The surface that this binder covered had two characters. On one side, three aspartates formed an acidic cluster. Beside them lay a largely hydrophobic patch of phenylalanines, valines, a methionine and a tyrosine, with a serine and a glutamate offering polar handholds. It belongs to a polymerase beta nucleotidyltransferase domain-containing protein from candidate division TM6 bacterium GW2011_GWF2_30_66.

Here is the target sequence: MSLKPEYKEKILGILTVLFPTAKIYLFGSRAGDKHGEMSDIDIAIEDITEIEPRRMGEAKNMLGESLIPYKIDIVNFHKVSKEMQYFIKKDGILWKS

And here is the starting binder, a nanobody of 118 residues: QVQLVETGGGLVQPGGSLKLSCAASGSLFRFSSFGWYRQAPGKQRELVATMTILGETTSEDSVKGRFTISRDNAKNTVYLQMNSLKPEDTAVYYCNAEDQLEPDVEYWGQGTQVTVSS

A model of the two together, with the target as the first chain:
């Protein structure tokens, strides 16, 4: 679960520019969901307005160029299944409200 | 590339046991719900057991108490433990994954044959 504060700050810096009104959650293995992998950073973005696919692509590109040494996966909270929404809220960590 | 691969089928006597494996690609495994289905010759494919991403499992009445679905996160593998096998369990068994990050997307394996003393 422990992630260097500089990585969290860099991720939030990028995501808050692109999604200034969104709630941002960390979920998956780094949020305490054990599935044998501690390497990936899984992020959910819950915005008040619909997120354009191009905006998501831009976020993925900027995160990929950030030099953070882990794979960062971002998802649109409203596009995942209701089961996954429940999982994110239950096991995830709210990084930004 | 193949997303789901079933193994572990074979010929077994009535009353015997068999353990099926369904290996998934890592990204598919983490956030999918899984199901095992079977199809006997000339029959429709039927659900056997399911597992949600929360780990909640179900088994259909015809196999309840005999078949158990489980997972090994280190191997990205879902299992079906089949005990007290009967001739009517003879079928091709399929693994199914429903991607919870993209809920309109599901995947099927190629199937593995289970034959009970034929």
């Amino acid at each position: 679960m422990s992630l260097k504060p500089e990585y969290k700050e860099k991720i939030l810096g990028i995501l808050t520019v692109l999604f200034p009104t969104a709630k941002i959650y960390l979920f998956g293995s780094r949020a305490g969901d054990k599935h044998g992998e501690m390497s990936d950073i899984d992020i959910a973005i819950e915005d008040i307005t619909e997120i354009e696919p191009r905006r998501m692509g831009e976020a993925k590109n900027m995160l990929g160029e950030s030099l953070i040494p882990y794979k960062i996966d971002i998802v649109n909270f409203h596009k995942v299944s209701k089961e996954m929404q429940y999982f994110i809220k239950k096991d995830g960590i709210l990084w930004k409200s | 590339q193949v997303q789901l691969v079933e193994t572990g089928g074979g010929l077994v006597q009535p009353g015997g046991s068999l353990k099926l494996s369904c290996a998934a690609s890592g990204s598919l495994f983490r956030f999918s719900s899984f199901g095992w289905y079977r199809q006997a010759p000339g029959k429709q494919r039927e659900l056997v057991a399911t597992m949600t991403i929360l780990g909640e499992t179900t088994s259909e009445d015809s196999v309840k108490g005999r078949f158990t679905i489980s997972r090994d996160n280190a191997k990205n593998t879902v299992y079906l433990q089949m005990n007290s096998l009967k001739p009517e369990d003879t079928a091709v068994y399929y693994c199914n994954a429903e991607d919870q990050l993209e809920p309109d997307v599901e995947y099927w394996g190629q199937g593995t044959q289970v034959t009970v003393s034929s």

Every structure and binding outcome you will meet here was predicted by computer, not measured. Numbering runs sequentially along each chain, with no antibody scheme.

At the start, the nanobody's CDR1 loop met the target's aspartates and the neighbouring F27 and G28. CDR2 lay along the target helix bearing E83, M84, Y86 and F87, while CDR3 gripped around the target's S81. At each step, a script mutated the binder and the result was compared with the parent, the best design so far.

## Step 1

We assessed R30→D/T52→H, and the binder was predicted to fall far short of the parent. R30 had formed salt bridges with the target's D40, D42 and D73, whereas T52 only grazed its E83. The variant could not be docked reliably. Putting a negative charge opposite three others was the likely problem, although the histidine may have contributed.

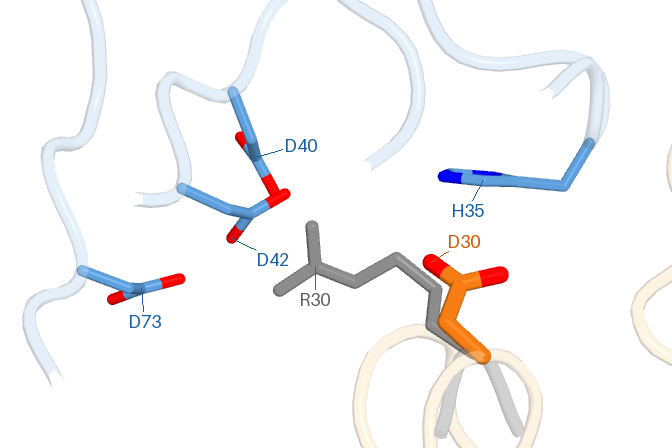
R30→D laid onto the parent's pose near H35, D40, D42 and D73, with the old side chain gray, the new one orange and target residues blue. Each close-up shows one of several predicted models, with close polar atoms joined by dashes; some don't hold up in repeat predictions, and the text doesn't count them.

## Step 2

Next came R30→Y/F31→V, and predicted binding worsened sharply. No dependable pose emerged. Tyrosine could not supply the arginine's charge, and valine was probably too small to replace F31, whose ring had rested against the target's F27, G28, D42 and M84.

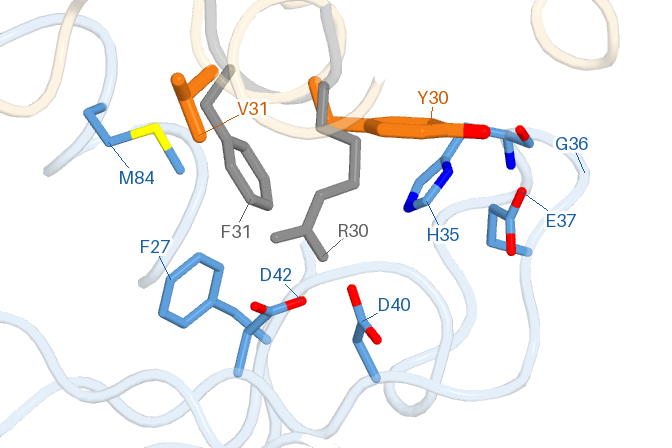
R30→Y/F31→V laid onto the parent's pose, with target F27, D40, D42 and M84.

## Step 3

In the model, L54→F/L101→Q appeared to leave the binder much worse at binding, with its placement uncertain. L54 had leaned on the target's Y86 and F87, and L101 on its V75 and M84. Both spots were hydrophobic, so a polar glutamine plausibly suited one poorly, while a phenylalanine may have crowded the other.

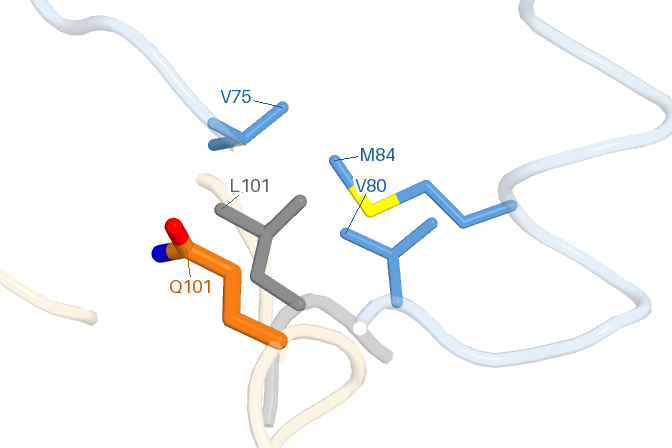
L101→Q near target V75, V80 and M84.

## Step 4

The Q100→H/L101→V variant, modelled with the target, was seemingly a weaker binder. Q100 had hydrogen-bonded to the target's S81 through both backbone and side chain, and had touched M84. The new complex was too uncertain to read, but histidine may have missed the glutamine's bonding geometry, and valine had less reach than leucine.

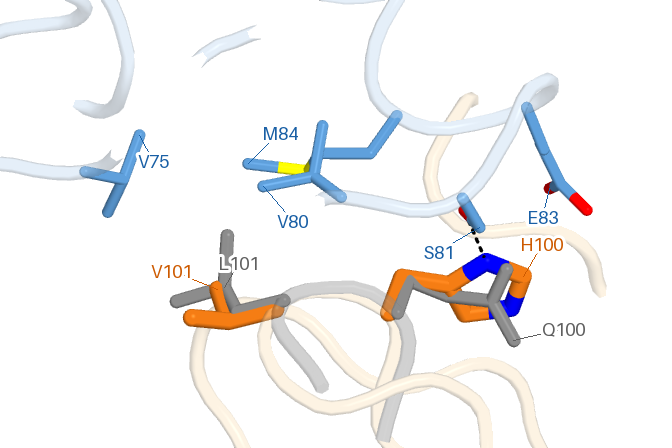
Q100→H/L101→V with target V75, V80, S81, E83 and M84.

## Step 5

With R30→Y/L54→K, the binder underperformed the parent in the prediction and found no settled position. Again the positive charge facing the target's aspartates was gone, and now a charged lysine replaced the leucine beside the target's Y86 and F87. Either could account for the decline.

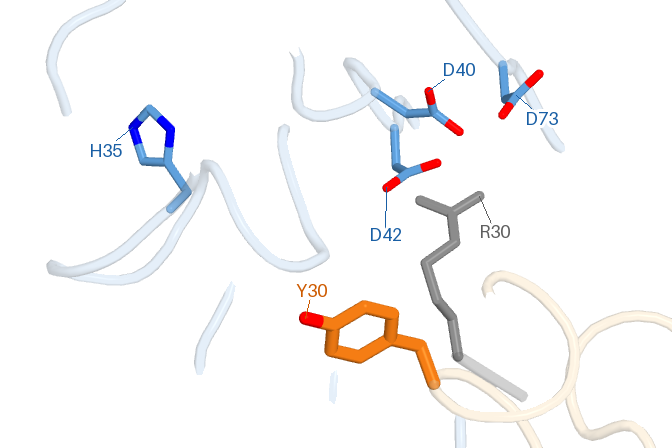
R30→Y near target H35, D40, D42 and D73.

## Step 6

For F31→Y/Q100→E, computed binding dropped steeply, leaving no trustworthy pose. The tyrosine kept the ring that had covered the target's F27 and M84, adding only a hydroxyl. Glutamate lost the amide's ability to donate a hydrogen bond and brought negative charge near the target's E83, which made it the likelier suspect.

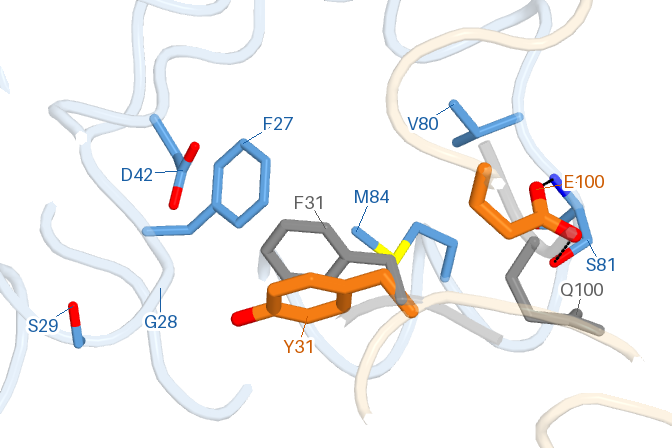
F31→Y/Q100→E with target F27, G28, D42, S81 and M84.

## Step 7

T52→S/Q100→V appeared to leave the modelled binder far weaker, and its position was unresolved. T52 had scarcely met the target's E83, so trimming it seemed a modest change. Valine, though, had no polar group to continue Q100's side-chain bond to the target's S81, and I would guess that mattered more.

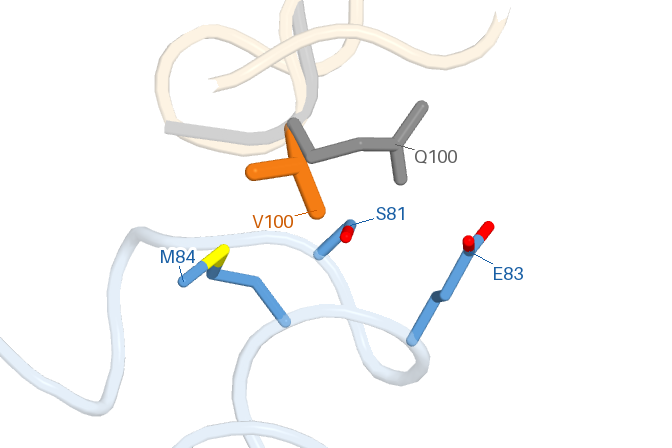
Q100→V laid onto the parent's pose, with target S81, E83 and M84.

## Step 8

The S33→A/P103→M variant was, in the model, a much weaker binder with no clear docking. S33 had only brushed the target's E83, but P103 had sat against its V80 and S81. Proline also restricts the backbone, so a flexible methionine may have cost CDR3 both its fit and its shape.

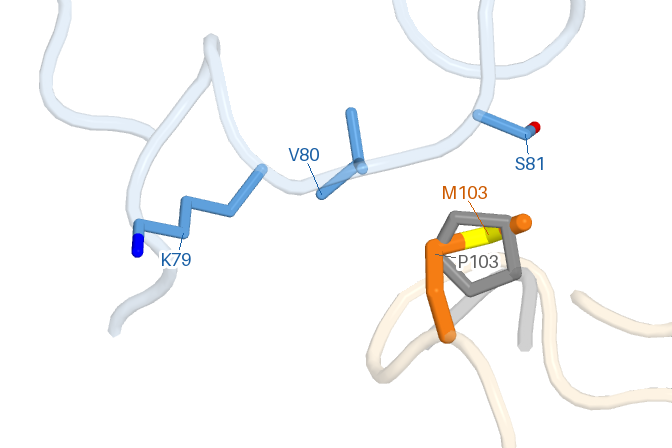
P103→M near target K79, V80 and S81.

## Step 9

We assessed F31→Y/D104→G, and the binder was predicted to outperform the parent. Y31 kept the phenylalanine's contacts with the target's F27, G28, D42 and M84, and added a hydrogen bond to D42. That suited a spot where hydrophobic surface met the acidic cluster. The binder's Q100 also gained contact with the target's E83.

Position 104 made no lasting contact either way, but removing its charge or loosening the loop may have helped, so the tyrosine cannot take sole credit. The result did point further toward Q100→E as the trouble in step 6. Both mutations went into the new parent.

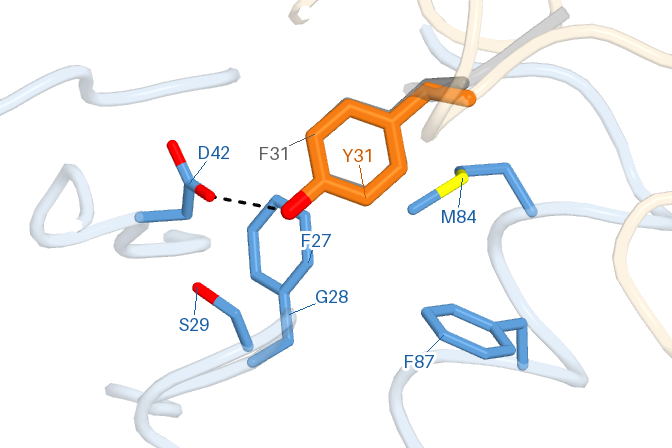
F31→Y with target F27, G28, D42, M84 and F87.

## Step 10

Then came T52→L/I53→Y, and expected binding deteriorated badly. I53 had nestled against the target's E83, M84 and F87, with its backbone hydrogen-bonded to E83. Residue 52 by now also touched E83. The variant had no reliable placement, but tyrosine may have been too large, and leucine offered nothing polar to the glutamate.

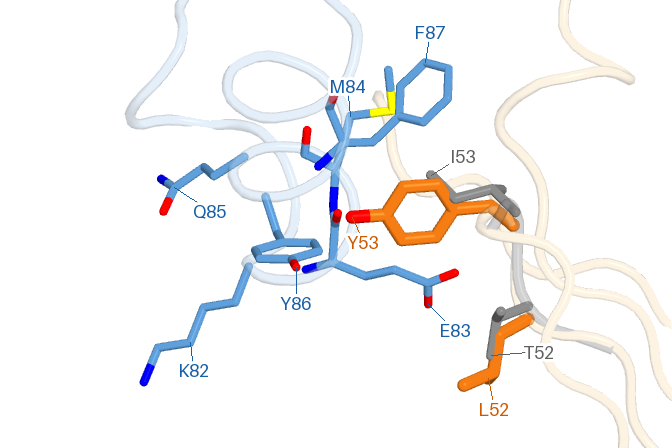
T52→L/I53→Y laid onto the parent's pose, with target E83, M84, Y86 and F87.

## Step 11

In the model, I53→Y/Q100→K appeared to weaken binding greatly, and the pose was again indeterminate. You might expect a lysine to welcome the target's E83, but it replaced the glutamine bonded to the target's S81. With tyrosine once more in the isoleucine's place, the two effects could not be separated.

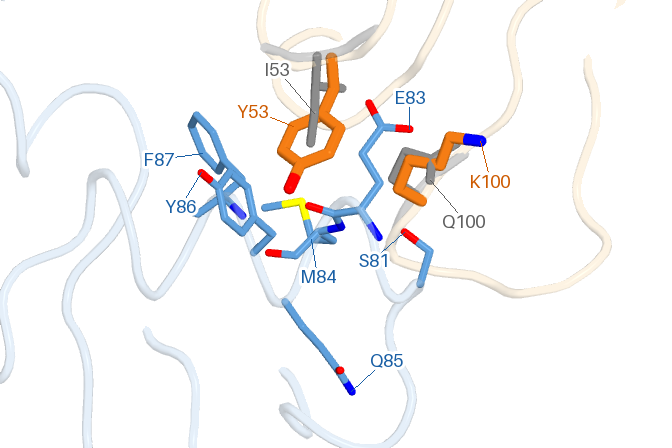
I53→Y/Q100→K laid onto the parent's pose, with target S81, E83, M84 and F87.

## Step 12

Modelled in complex, the L28→K/D99→S variant was seemingly a stronger binder. L28 had made no regular contact, whereas K28 formed salt bridges with the target's D40, D42 and D73 and lay against D73. A flexible, positive side chain was a natural match for that cluster and probably explained the gain. Position 99 stayed out of regular contact, although shedding its negative charge could also have helped. Both mutations were carried forward.

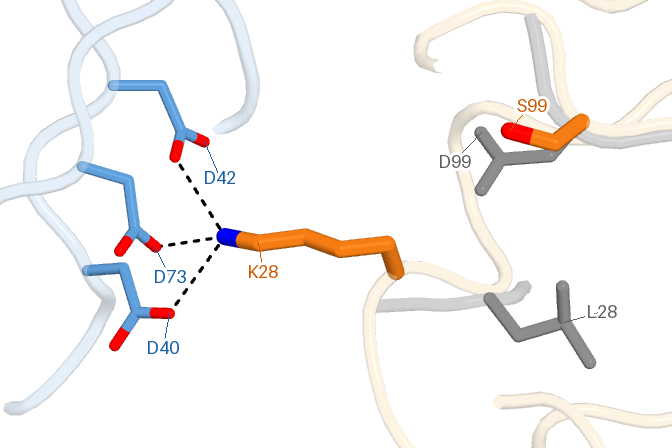
L28→K/D99→S with target D40, D42 and D73.

## Step 13

With Y31→F/L101→G, the binder was predicted to perform far below the parent and could not be placed with certainty. The reversion removed the hydroxyl bonded to the target's D42, and glycine removed the side chain touching its M84. Since the starting design had docked with phenylalanine, losing the leucine looked the more damaging change.

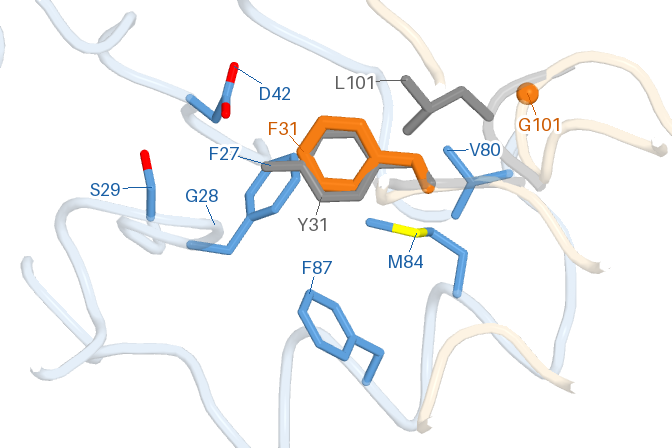
Y31→F/L101→G laid onto the parent's pose, with target F27, D42, M84 and F87.

## Step 14

For Y31→H/Q100→P, predicted binding fell heavily, with no credible complex to inspect. Histidine offered a smaller, more polar ring where Y31 had spanned the target's F27, G28, D42, M84 and F87. Proline lacked both a backbone NH and a polar side chain, so it probably could not reproduce Q100's bonds to the target's S81.

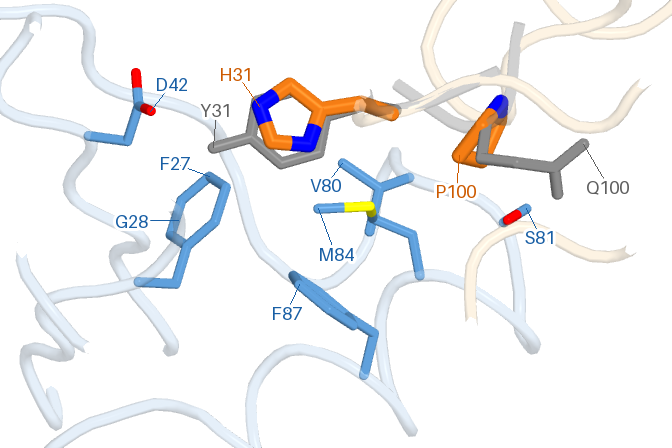
Y31→H/Q100→P laid onto the parent's pose, with target F27, D42, S81, M84 and F87.

## Step 15

In the model, S32→Y/T52→N appeared to leave the binder better at binding. Neither serine nor tyrosine at position 32 held any steady contact, and N52 touched the target's E83 just as T52 had. The contacts did not explain this gain. Both mutations joined the parent.

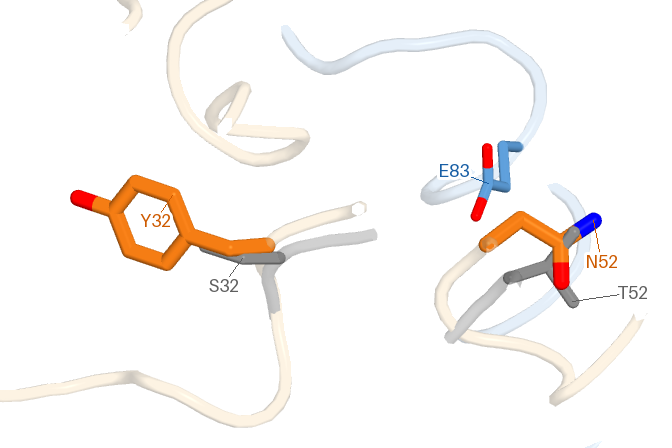
S32→Y/T52→N with target E83.

## Step 16

The I53→L/Q100→R variant was seemingly a far weaker binder when modelled with the target. L53 kept the backbone bond to the target's E83 and still touched E83 and M84, but lost F87. So did the binder's Y31 and L54. R100 kept the backbone bonds to the target's S81 and gained a salt bridge to E83, while losing the side-chain bond to S81. Apparently the new charge pair could not make up for that bond and the lost packing around F87.

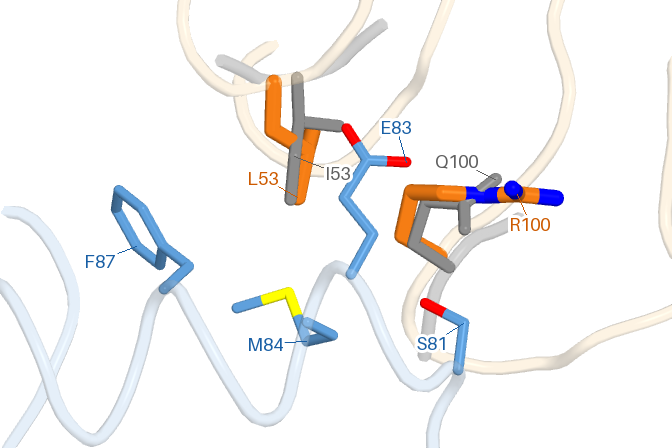
I53→L/Q100→R with target S81, E83, M84 and F87.

## Step 17

We assessed K28→R/P103→G, and the binder was computed to trail the parent by a wide margin. R28 still paired with the target's D42 and D73, but no longer with D40. G103 gave up the proline's contacts with the target's V80 and S81 and merely skimmed K79. Both losses probably counted, perhaps along with a floppier CDR3.

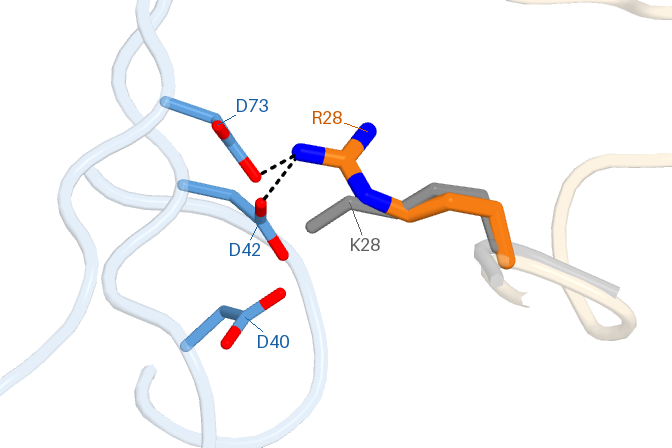
K28→R with target D40, D42 and D73.

## The design and its target

The best design came from step 15 and carried L28→K/F31→Y/S32→Y/T52→N/D99→S/D104→G. It was predicted to bind far better than the start, with moderate confidence in the modelled interface.

Here is its sequence: QVQLVETGGGLVQPGGSLKLSCAASGSKFRYYSFGWYRQAPGKQRELVATMNILGETTSEDSVKGRFTISRDNAKNTVYLQMNSLKPEDTAVYYCNAESQLEPGVEYWGQGTQVTVSS

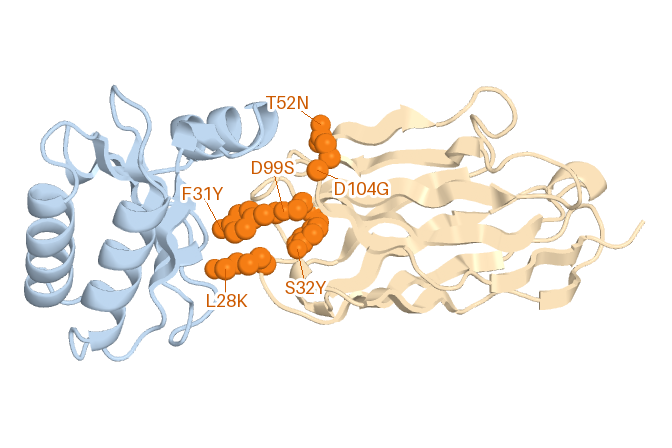
The whole final complex, with the target pale blue, the binder pale orange and side chains that differ from the start as orange spheres.

So what did this target want? Mutations always came in pairs, so these preferences are inferences.

The predictions favored positive charge facing the target's D40, D42 and D73. The binder's R30 supplied it at first. In the final model K28 held those salt bridges, and R30, though retained, was no longer among the main contacts. Next door, they favored a tyrosine at binder position 31, with its ring on the target's F27, G28, M84 and F87 and its hydroxyl on D42.

Along the target's helix, they favored the aliphatic I53 and L54 against F87, with the small, polar N52 beside the target's E83. In CDR3, they favored Q100 bonded to the target's S81, L101 against its F27 and M84, and the rigid P103 on its V80 and S81.

The changes to avoid, by these predictions, were adding negative charge near the target's acidic residues, shrinking the binder's hydrophobic contacts or making them polar, reshaping I53, and replacing Q100 or P103.